# Designing a minibinder for a Nostoc tetratricopeptide repeat protein

The target is a tetratricopeptide repeat protein from Nostoc sp.

Target sequence: MFKLRNVYRDLRQFTQATTFYQQCLEIEQQIGDRYSSASTYHESGRVAQDLQEFEEARRNYQQALAIKIEFDDRYSSASTYHGLGTLAEAEENYAEARVHLQTALKIYVEYKDEYWGAIAREALERLPE

Starting binder, the first template: DESEEEREKKEELKMAMEAFEKAKNRFERLKERVEKSGKAGSEELKERLEEAEETLDRILEEVAAQ

Co-folded model of the target and the binder:
């Protein structure tokens, strides 16, 4: 009983979050704010990943990444590469996960982000060889 | 173990609340960008903003009620 109630509540909040981010994308599109939509796509990808909707998560992360690259926002792209890496890891695509996490780590080191750099390094270390 | 499960739940709720409070701050900035866009008078856009805000407020209410 307790487990079912907690699972239902968590799922509902994530489903509502998906709806919210889609609503934000429509507003951003209507006002022509393409750059800001990258963050919205990224967060949509995170929610989809938490719901184990891996194909949807990948599409959202890839859209976020494409926009961040279009605007030459290299530092911001590191978090999206990290998300793609953990997504690939969840899919047991370890070669893909390693590539994305190495990219994220490289950028975090480049920008001297020790906190996120350490998290990316730990993620790489837990991957099977 | 129920004690460890309670700690994990509290951490998840705290992280969820922090995440959605950040989403609220981002949404407030989106409202400002709508104002600056010159399109704030659109009735359709006003409705979209209201719907999005209601969705987010509902999420925040549910997380806080735990």
């Amino acid at each position: 009983m307790f487990k079912l109630r907690n699972v239902y509540r968590d799922l509902r909040q994530f489903t509502q979050a998906t709806t919210f981010y889609q609503q934000c994308l429509e507003i951003e599109q209507q006002i022509g704010d393409r750059y800001s939509s990258a963050s919205t796509y990224h967060e949509s990808g995170r929610v989809a990943q938490d719901l184990q909707e891996f194909e949807e998560a990948r599409r959202n992360y890839q859209q976020a990444l494409a926009i961040k690259i279009e605007f030459d926002d290299r530092y911001s792209s590191a978090s999206t590469y990290h998300g793609l890496g953990t997504l690939a890891e969840a899919e047991e695509n370890y070669a893909e996960a390693r590539v994305h996490l190495q990219t994220a780590l490289k950028i975090y080191v480049e920008y001297k982000d020790e906190y996120w750099g350490a998290i990316a390094r730990e993620a790489l270390e837990r991957l099977p060889e | 173990d129920e004690s460890e499960e309670e700690r994990e739940k509290k951490e998840e709720l705290k992280m969820a609340m922090e995440a959605f409070e950040k989403a609220k701050n981002r949404f407030e900035r989106l409202k400002e960008r709508v104002e600056k866009s010159g399109k704030a008078g659109s009735e359709e856009l006003k409705e979209r903003l209201e719907e999005a805000e209601e969705t987010l407020d509902r999420i925040l209410e549910e997380v806080a009620a735990q």

All structures and outcomes here are computed predictions, and none has been checked by experiment.

## Design 1

Problem: Binder A52 packs on target F20 and Q23, and L56 on target F20, while E44 and E51 only graze the target. What does E44Y+E51Y+A52S+L56F do?

Solution: It is predicted to be strongly deleterious, so the template stays. The pose shifts: S52 hydrogen-bonds to target Q23 but leaves F20, F56 packs on both, and the tyrosines add little. Crowding near target F20 may be responsible, though no mutation is isolated.

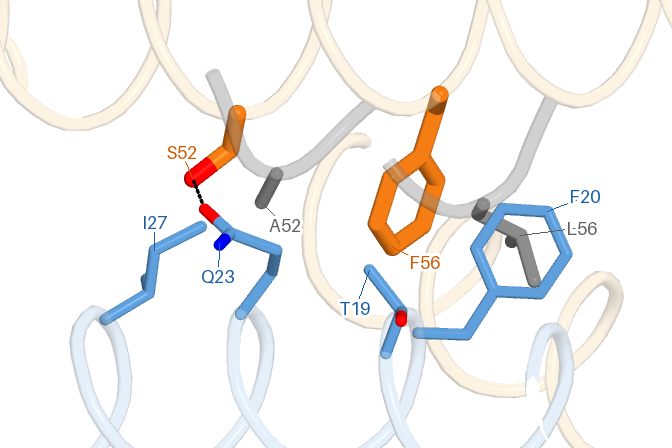
A52S+L56F near target T19, F20, Q23 and I27, with the old binder laid onto the new pose (old side chains gray, new ones orange, target residues blue). In every panel, a dashed line is a polar contact in that particular model; the text goes by what most predictions agree on, which may be fewer bonds.

## Design 2

Problem: Binder F27 packs on target F20, and E51 brushes target Q23. How does F27T+E51A fare?

Solution: This design is predicted to bind much more weakly. T27 only skims target C24, A51 makes no lasting contact, and the binder shifts. Threonine is probably too small and polar to replace an aromatic ring against target F20.

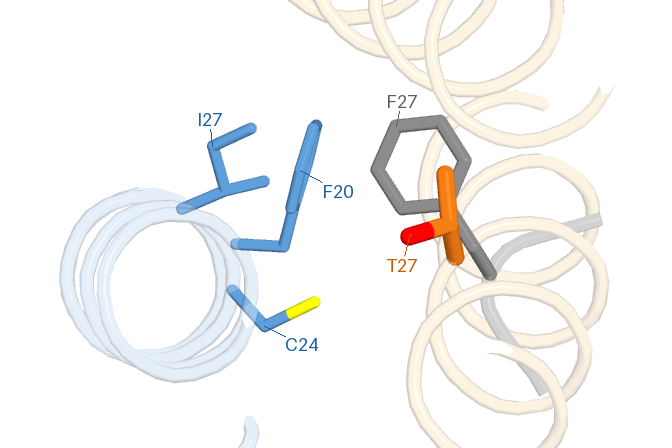
F27T with target F20, C24 and I27.

## Design 3

Problem: Binder L30 packs on target C24 and I27. Loop residue K39 hydrogen-bonds to the backbone of target Q30 and lies against I31. What follows from L30S+K39S?

Solution: The pair is expected to hurt badly. S30 hardly reaches the target, S39 loses contact, and binder R33 and V34 give up interactions too. Short, polar serines likely leave the hydrophobic surface of target I27 and I31 poorly covered.

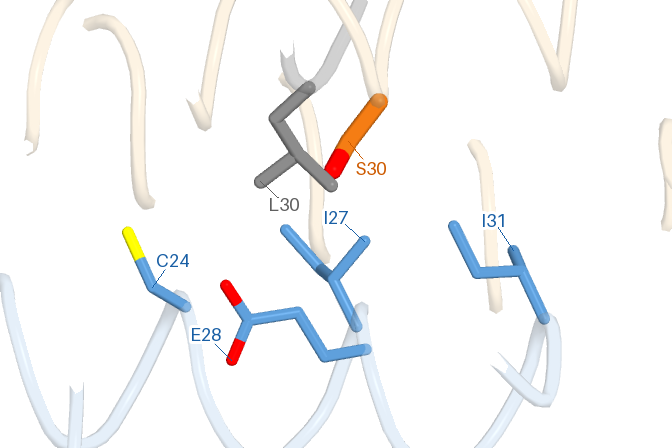
L30S with target C24, I27, E28 and I31.

## Design 4

Problem: One turn beyond binder L30, which covers target C24 and I27, V34 rests on target I31. What about L30A+V34K?

Solution: The predicted effect is severely deleterious, and no reliable complex emerges. Alanine may leave a cavity, while lysine brings charge to a nonpolar contact.

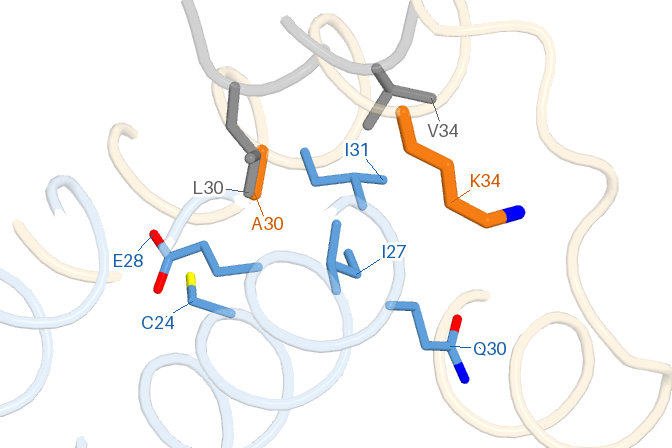
L30A+V34K with target C24, I27, E28, Q30 and I31.

## Design 5

Problem: Binder R26 hydrogen-bonds to target T40, S37 lies on I31, E51 grazes Q23, and A52 packs on F20 and Q23. How does R26Q+S37T+E51D+A52V compare?

Solution: Predicted binding is far weaker, with the binder's placement left uncertain. Losing the charge at 26 or crowding position 52 could each contribute, but there are no dependable contacts to check.

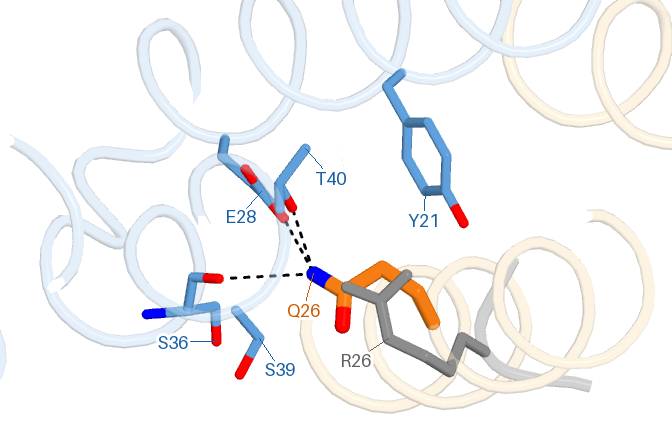
R26Q with target Y21, E28, S36, S39 and T40.

## Design 6

Problem: Binder E62 forms a salt bridge with target R12, and the terminal Q66 brushes target R9 and Q13. What does E62L+Q66M change?

Solution: It is predicted to be neutral, and the starting template is kept. L62 packs on target R12, Q13 and Q16, and M66 on R9. Packing along the stems of these polar side chains may offset the lost salt bridge.

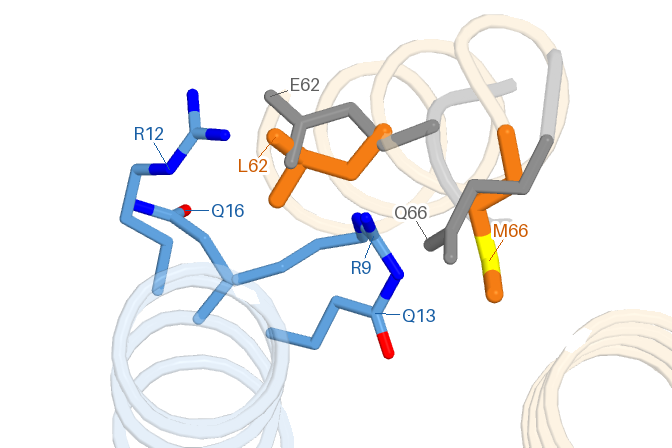
E62L+Q66M with target R9, R12, Q13 and Q16.

## Design 7

Problem: Binder F27 meets target F20, and L45 packs on target I27, Q30 and I31. What is the effect of F27L+L45I?

Solution: Although both positions stay hydrophobic, the change is expected to hurt greatly, and no trustworthy pose results. Together with design 2, this suggests that position 27 needs its ring, though F27 is not changed alone in either.

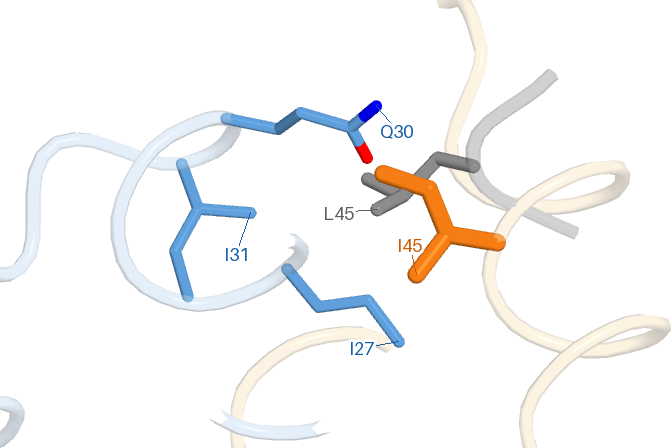
L45I with target I27, Q30 and I31.

## Design 8

Problem: Binder L30 packs on target C24 and I27, R48 contacts E26, I27 and Q30, I59 covers Q16 and A17, and E62 pairs with R12. How does L30V+R48K+I59V+E62L fare?

Solution: It is predicted to bind more tightly and becomes the template. V30 keeps leucine's contacts and adds target E28, K48 retains the salt bridge to E26, V59 rests on Q16, and L62 packs as in design 6. Binder R26 newly reaches target Y21 and E28. Slightly smaller side chains may let the helices settle closer, but the credit belongs to the set.

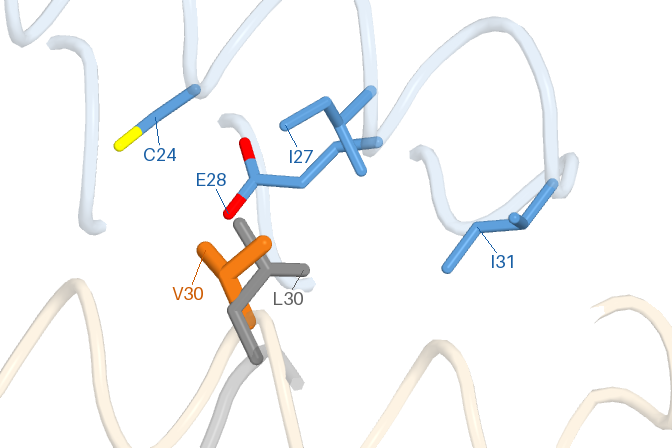
L30V with target C24, I27, E28 and I31.

## Design 9

Problem: Binder R26 now forms salt bridges with target E28 and E43. V30 and L45 both pack on target I27, and R58 hydrogen-bonds to Q16. What does R26Q+V30H+L45Q+R58E do?

Solution: A large loss of binding is predicted, and no pose is convincing. Polar groups on both sides of target I27 are a plausible cause, as is the lost charge pairing.

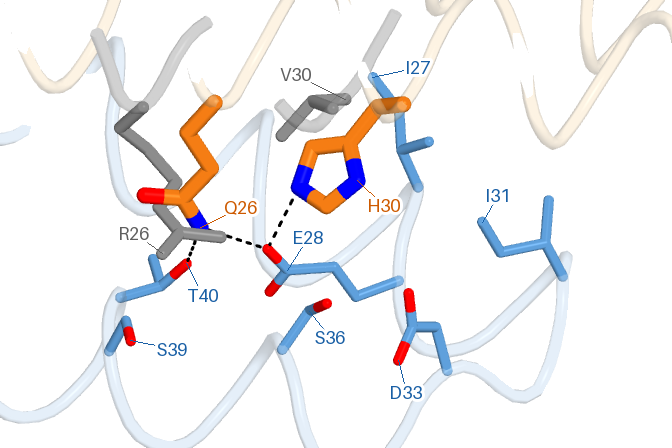
R26Q+V30H with target I27, E28, I31, D33, S36, S39 and T40.

## Design 10

Problem: Binder A23 touches target F20 and Y21, while R26 packs on Y21 and pairs with E28 and E43. What happens with A23E+R26M?

Solution: Predicted binding is essentially unchanged, so the template stays. E23 packs on target A17, F20 and Y21, and M26 on F20, Y21, S39 and T40. Broader packing seems to make up for the salt bridges, so charge at 26 appears dispensable here.

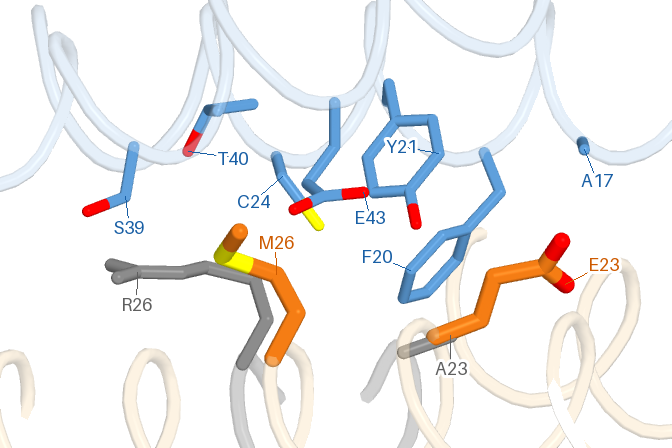
A23E+R26M with target A17, F20, Y21, C24, S39, T40 and E43.

## Design 11

Problem: Binder V30, L45 and K48 surround target I27, and V59 packs on target Q16. How does V30S+L45F+K48R+V59R compare?

Solution: It is predicted to be highly deleterious, with no dependable binding pose. Serine at 30 again accompanies a loss, though the bulk of F45 or R59 could also interfere.

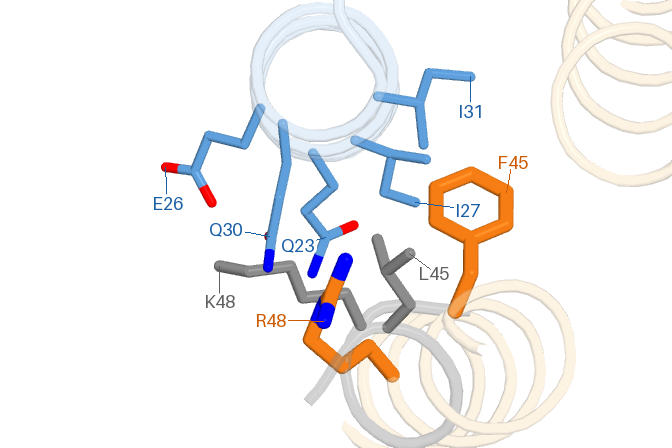
L45F+K48R near target Q23, E26, I27, Q30 and I31, with the variant laid onto the template's pose.

## Design 12

Problem: Binder A23 and R26 both contact target Y21, with A23 also on F20 and R26 paired with E28 and E43. What about A23M+R26K?

Solution: This pair is predicted to be beneficial and is carried forward in the new template. M23 covers target A17, F20 and Y21. K26 packs on target F20, Y21, C24 and T40, keeps the E28 salt bridge, and hydrogen-bonds to S39, T40 and the backbone of S36. Lysine seems to combine methionine-like packing with a charged tip suited to this polar pocket, although its share cannot be separated from that of M23.

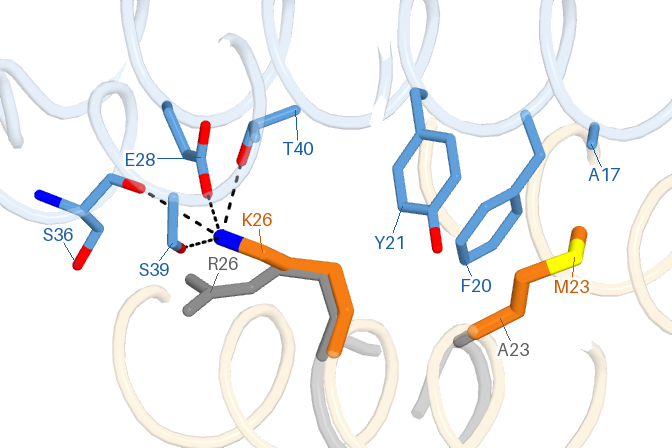
A23M+R26K with target A17, F20, Y21, E28, S36, S39 and T40.

## Design 13

Problem: Binder L45 packs on target I27, Q30 and I31, and Q66 on target R9. What does L45M+Q66M do?

Solution: The prediction is neutral, and neither mutation is kept. M45 holds target I27 and Q30 but loses I31, while M66 stays on R9. Flexible, nonpolar methionine appears to be an adequate substitute for leucine.

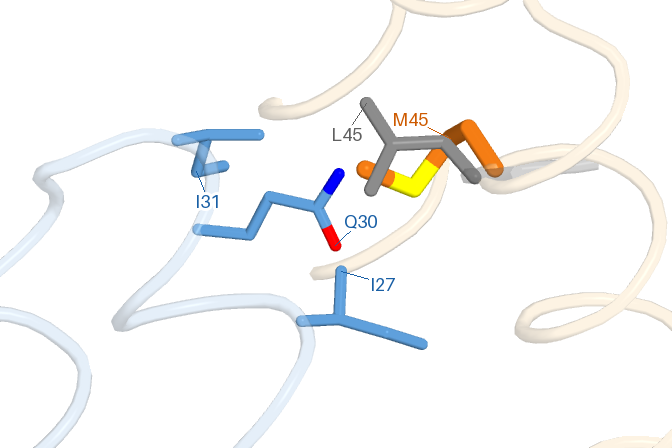
L45M with target I27, Q30 and I31.

## Design 14

Problem: Binder R33 pairs with target D33, L45 covers I27, Q30 and I31, S42 grazes Q30, and K9 has no stable partner. How does K9P+R33K+S42T+L45I fare?

Solution: It is expected neither to help nor to hurt, leaving the template in place. K33 preserves the salt bridge, P9 and T42 stay clear of the target, and I45 touches it only lightly. Tolerance of L45I here points toward F27L as the trouble in design 7, although the templates differ.

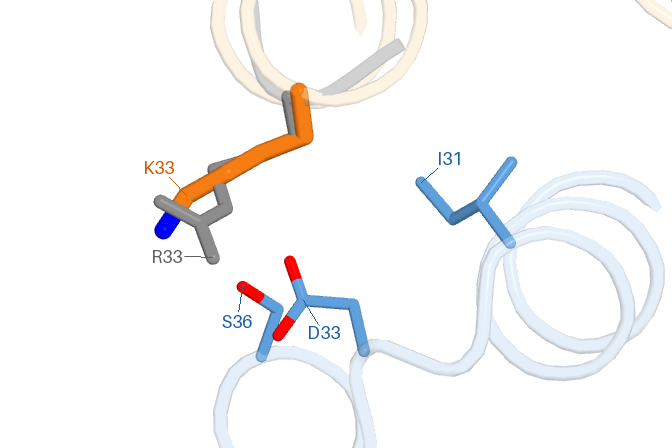
R33K with target I31, D33 and S36.

## Design 15

Problem: Binder R33 pairs with target D33, E44 hydrogen-bonds to Q30, L49 packs on I27, and Q66 on R9. What follows from R33E+E44Q+L49F+Q66N?

Solution: Much weaker binding is predicted. The pose moves, E33 loses contact, and Q44 only skims target Q30. F49 still packs on target I27, and N66 hydrogen-bonds to Q13. Repulsion between binder E33 and target D33 is a likely contributor, perhaps along with the bulk of F49.

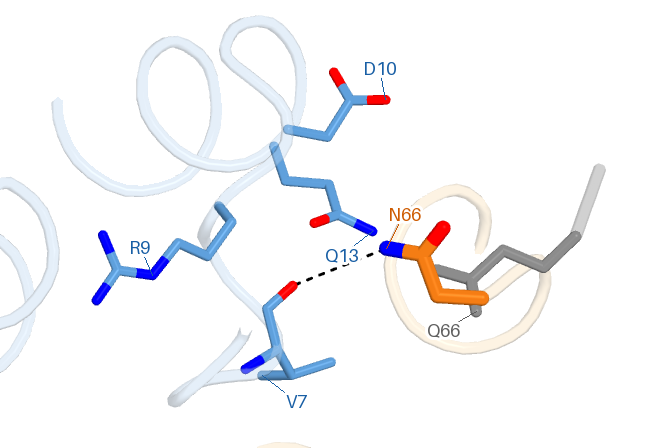
Q66N with target V7, R9, D10 and Q13.

## Design 16

Problem: Binder K22 sits near the like charge of target R46, and Q66 packs on target R9. What does K22R+Q66M change?

Solution: The predicted effect is negligible, so the template stands. R22 gains a salt bridge to target E43 and packs on R46, while M66 stays on R9. Continuing repulsion from target R46 may cancel the gain.

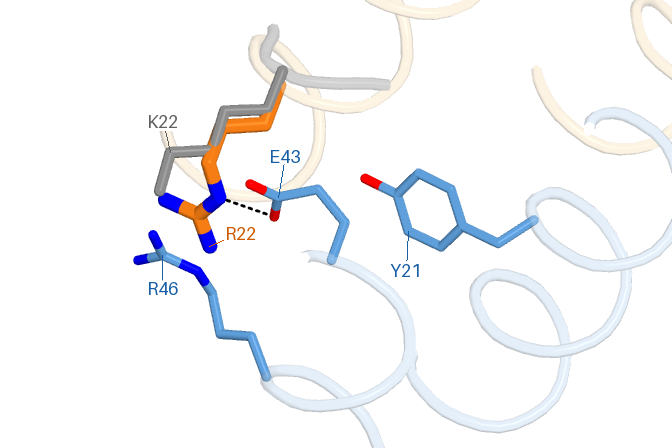
K22R with target Y21, E43 and R46.

## Design 17

Problem: Binder R58 hydrogen-bonds to target Q16, and E61 has no persistent contact. How does R58K+E61G compare?

Solution: It is predicted to be neutral and is not adopted. K58 packs on target Q16 in place of the hydrogen bond, and G61 stays off the target. This edge of the interface appears forgiving.

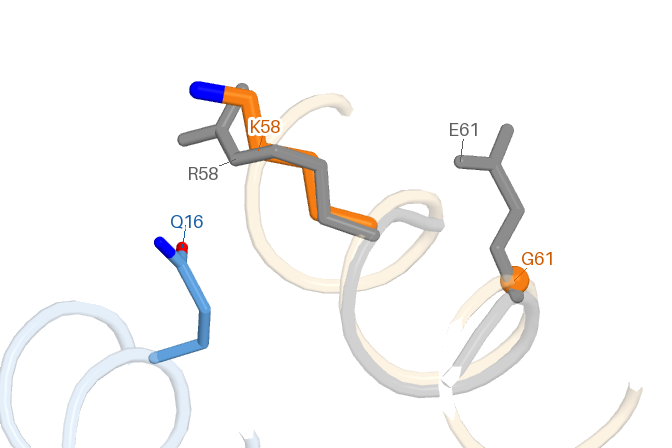
R58K+E61G with target Q16.

## What the target wants

The best binder is design 12, which carries A23M+R26K+L30V+R48K+I59V+E62L and has a confidently predicted interface.

Final sequence: DESEEEREKKEELKMAMEAFEKMKNKFERVKERVEKSGKAGSEELKEKLEEAEETLDRVLELVAAQ

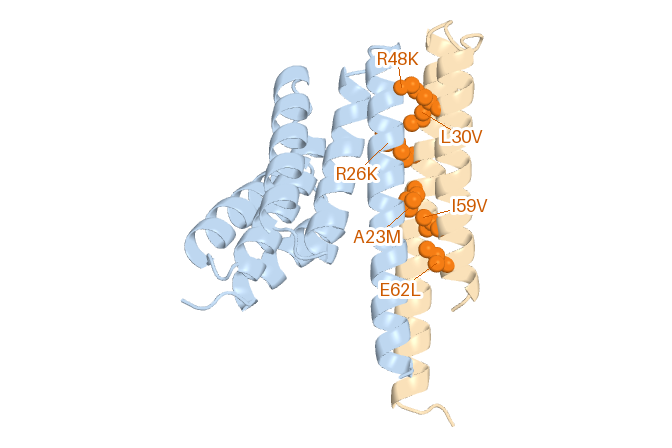
The final complex, with the target pale blue, the binder pale orange and side chains that differ from the start as orange spheres.

The predictions favor nonpolar cover over the target stripe formed by A17, F20, Y21, C24, I27 and I31. Binder M23, aromatic F27, small A52 and L56 surround target F20. Farther along, V30, V34, L45 and L49 cover target I27 and I31. Position 30 does best in a design with valine, while 45 tolerates methionine or isoleucine.

Around this stripe, they favor positive charges facing the target's acids: binder K26 at target E28, arginine or lysine at 33 for target D33, and K48 at target E26. Binder positions 22, 58, 62 and 66 appear more permissive.

The predictions disfavor designs that replace binder F27, put alanine or a polar residue at 30, place an acid at 33, or add bulk at 49, 52 or 56. Each of these changes comes with other mutations, so the individual warnings remain inferences.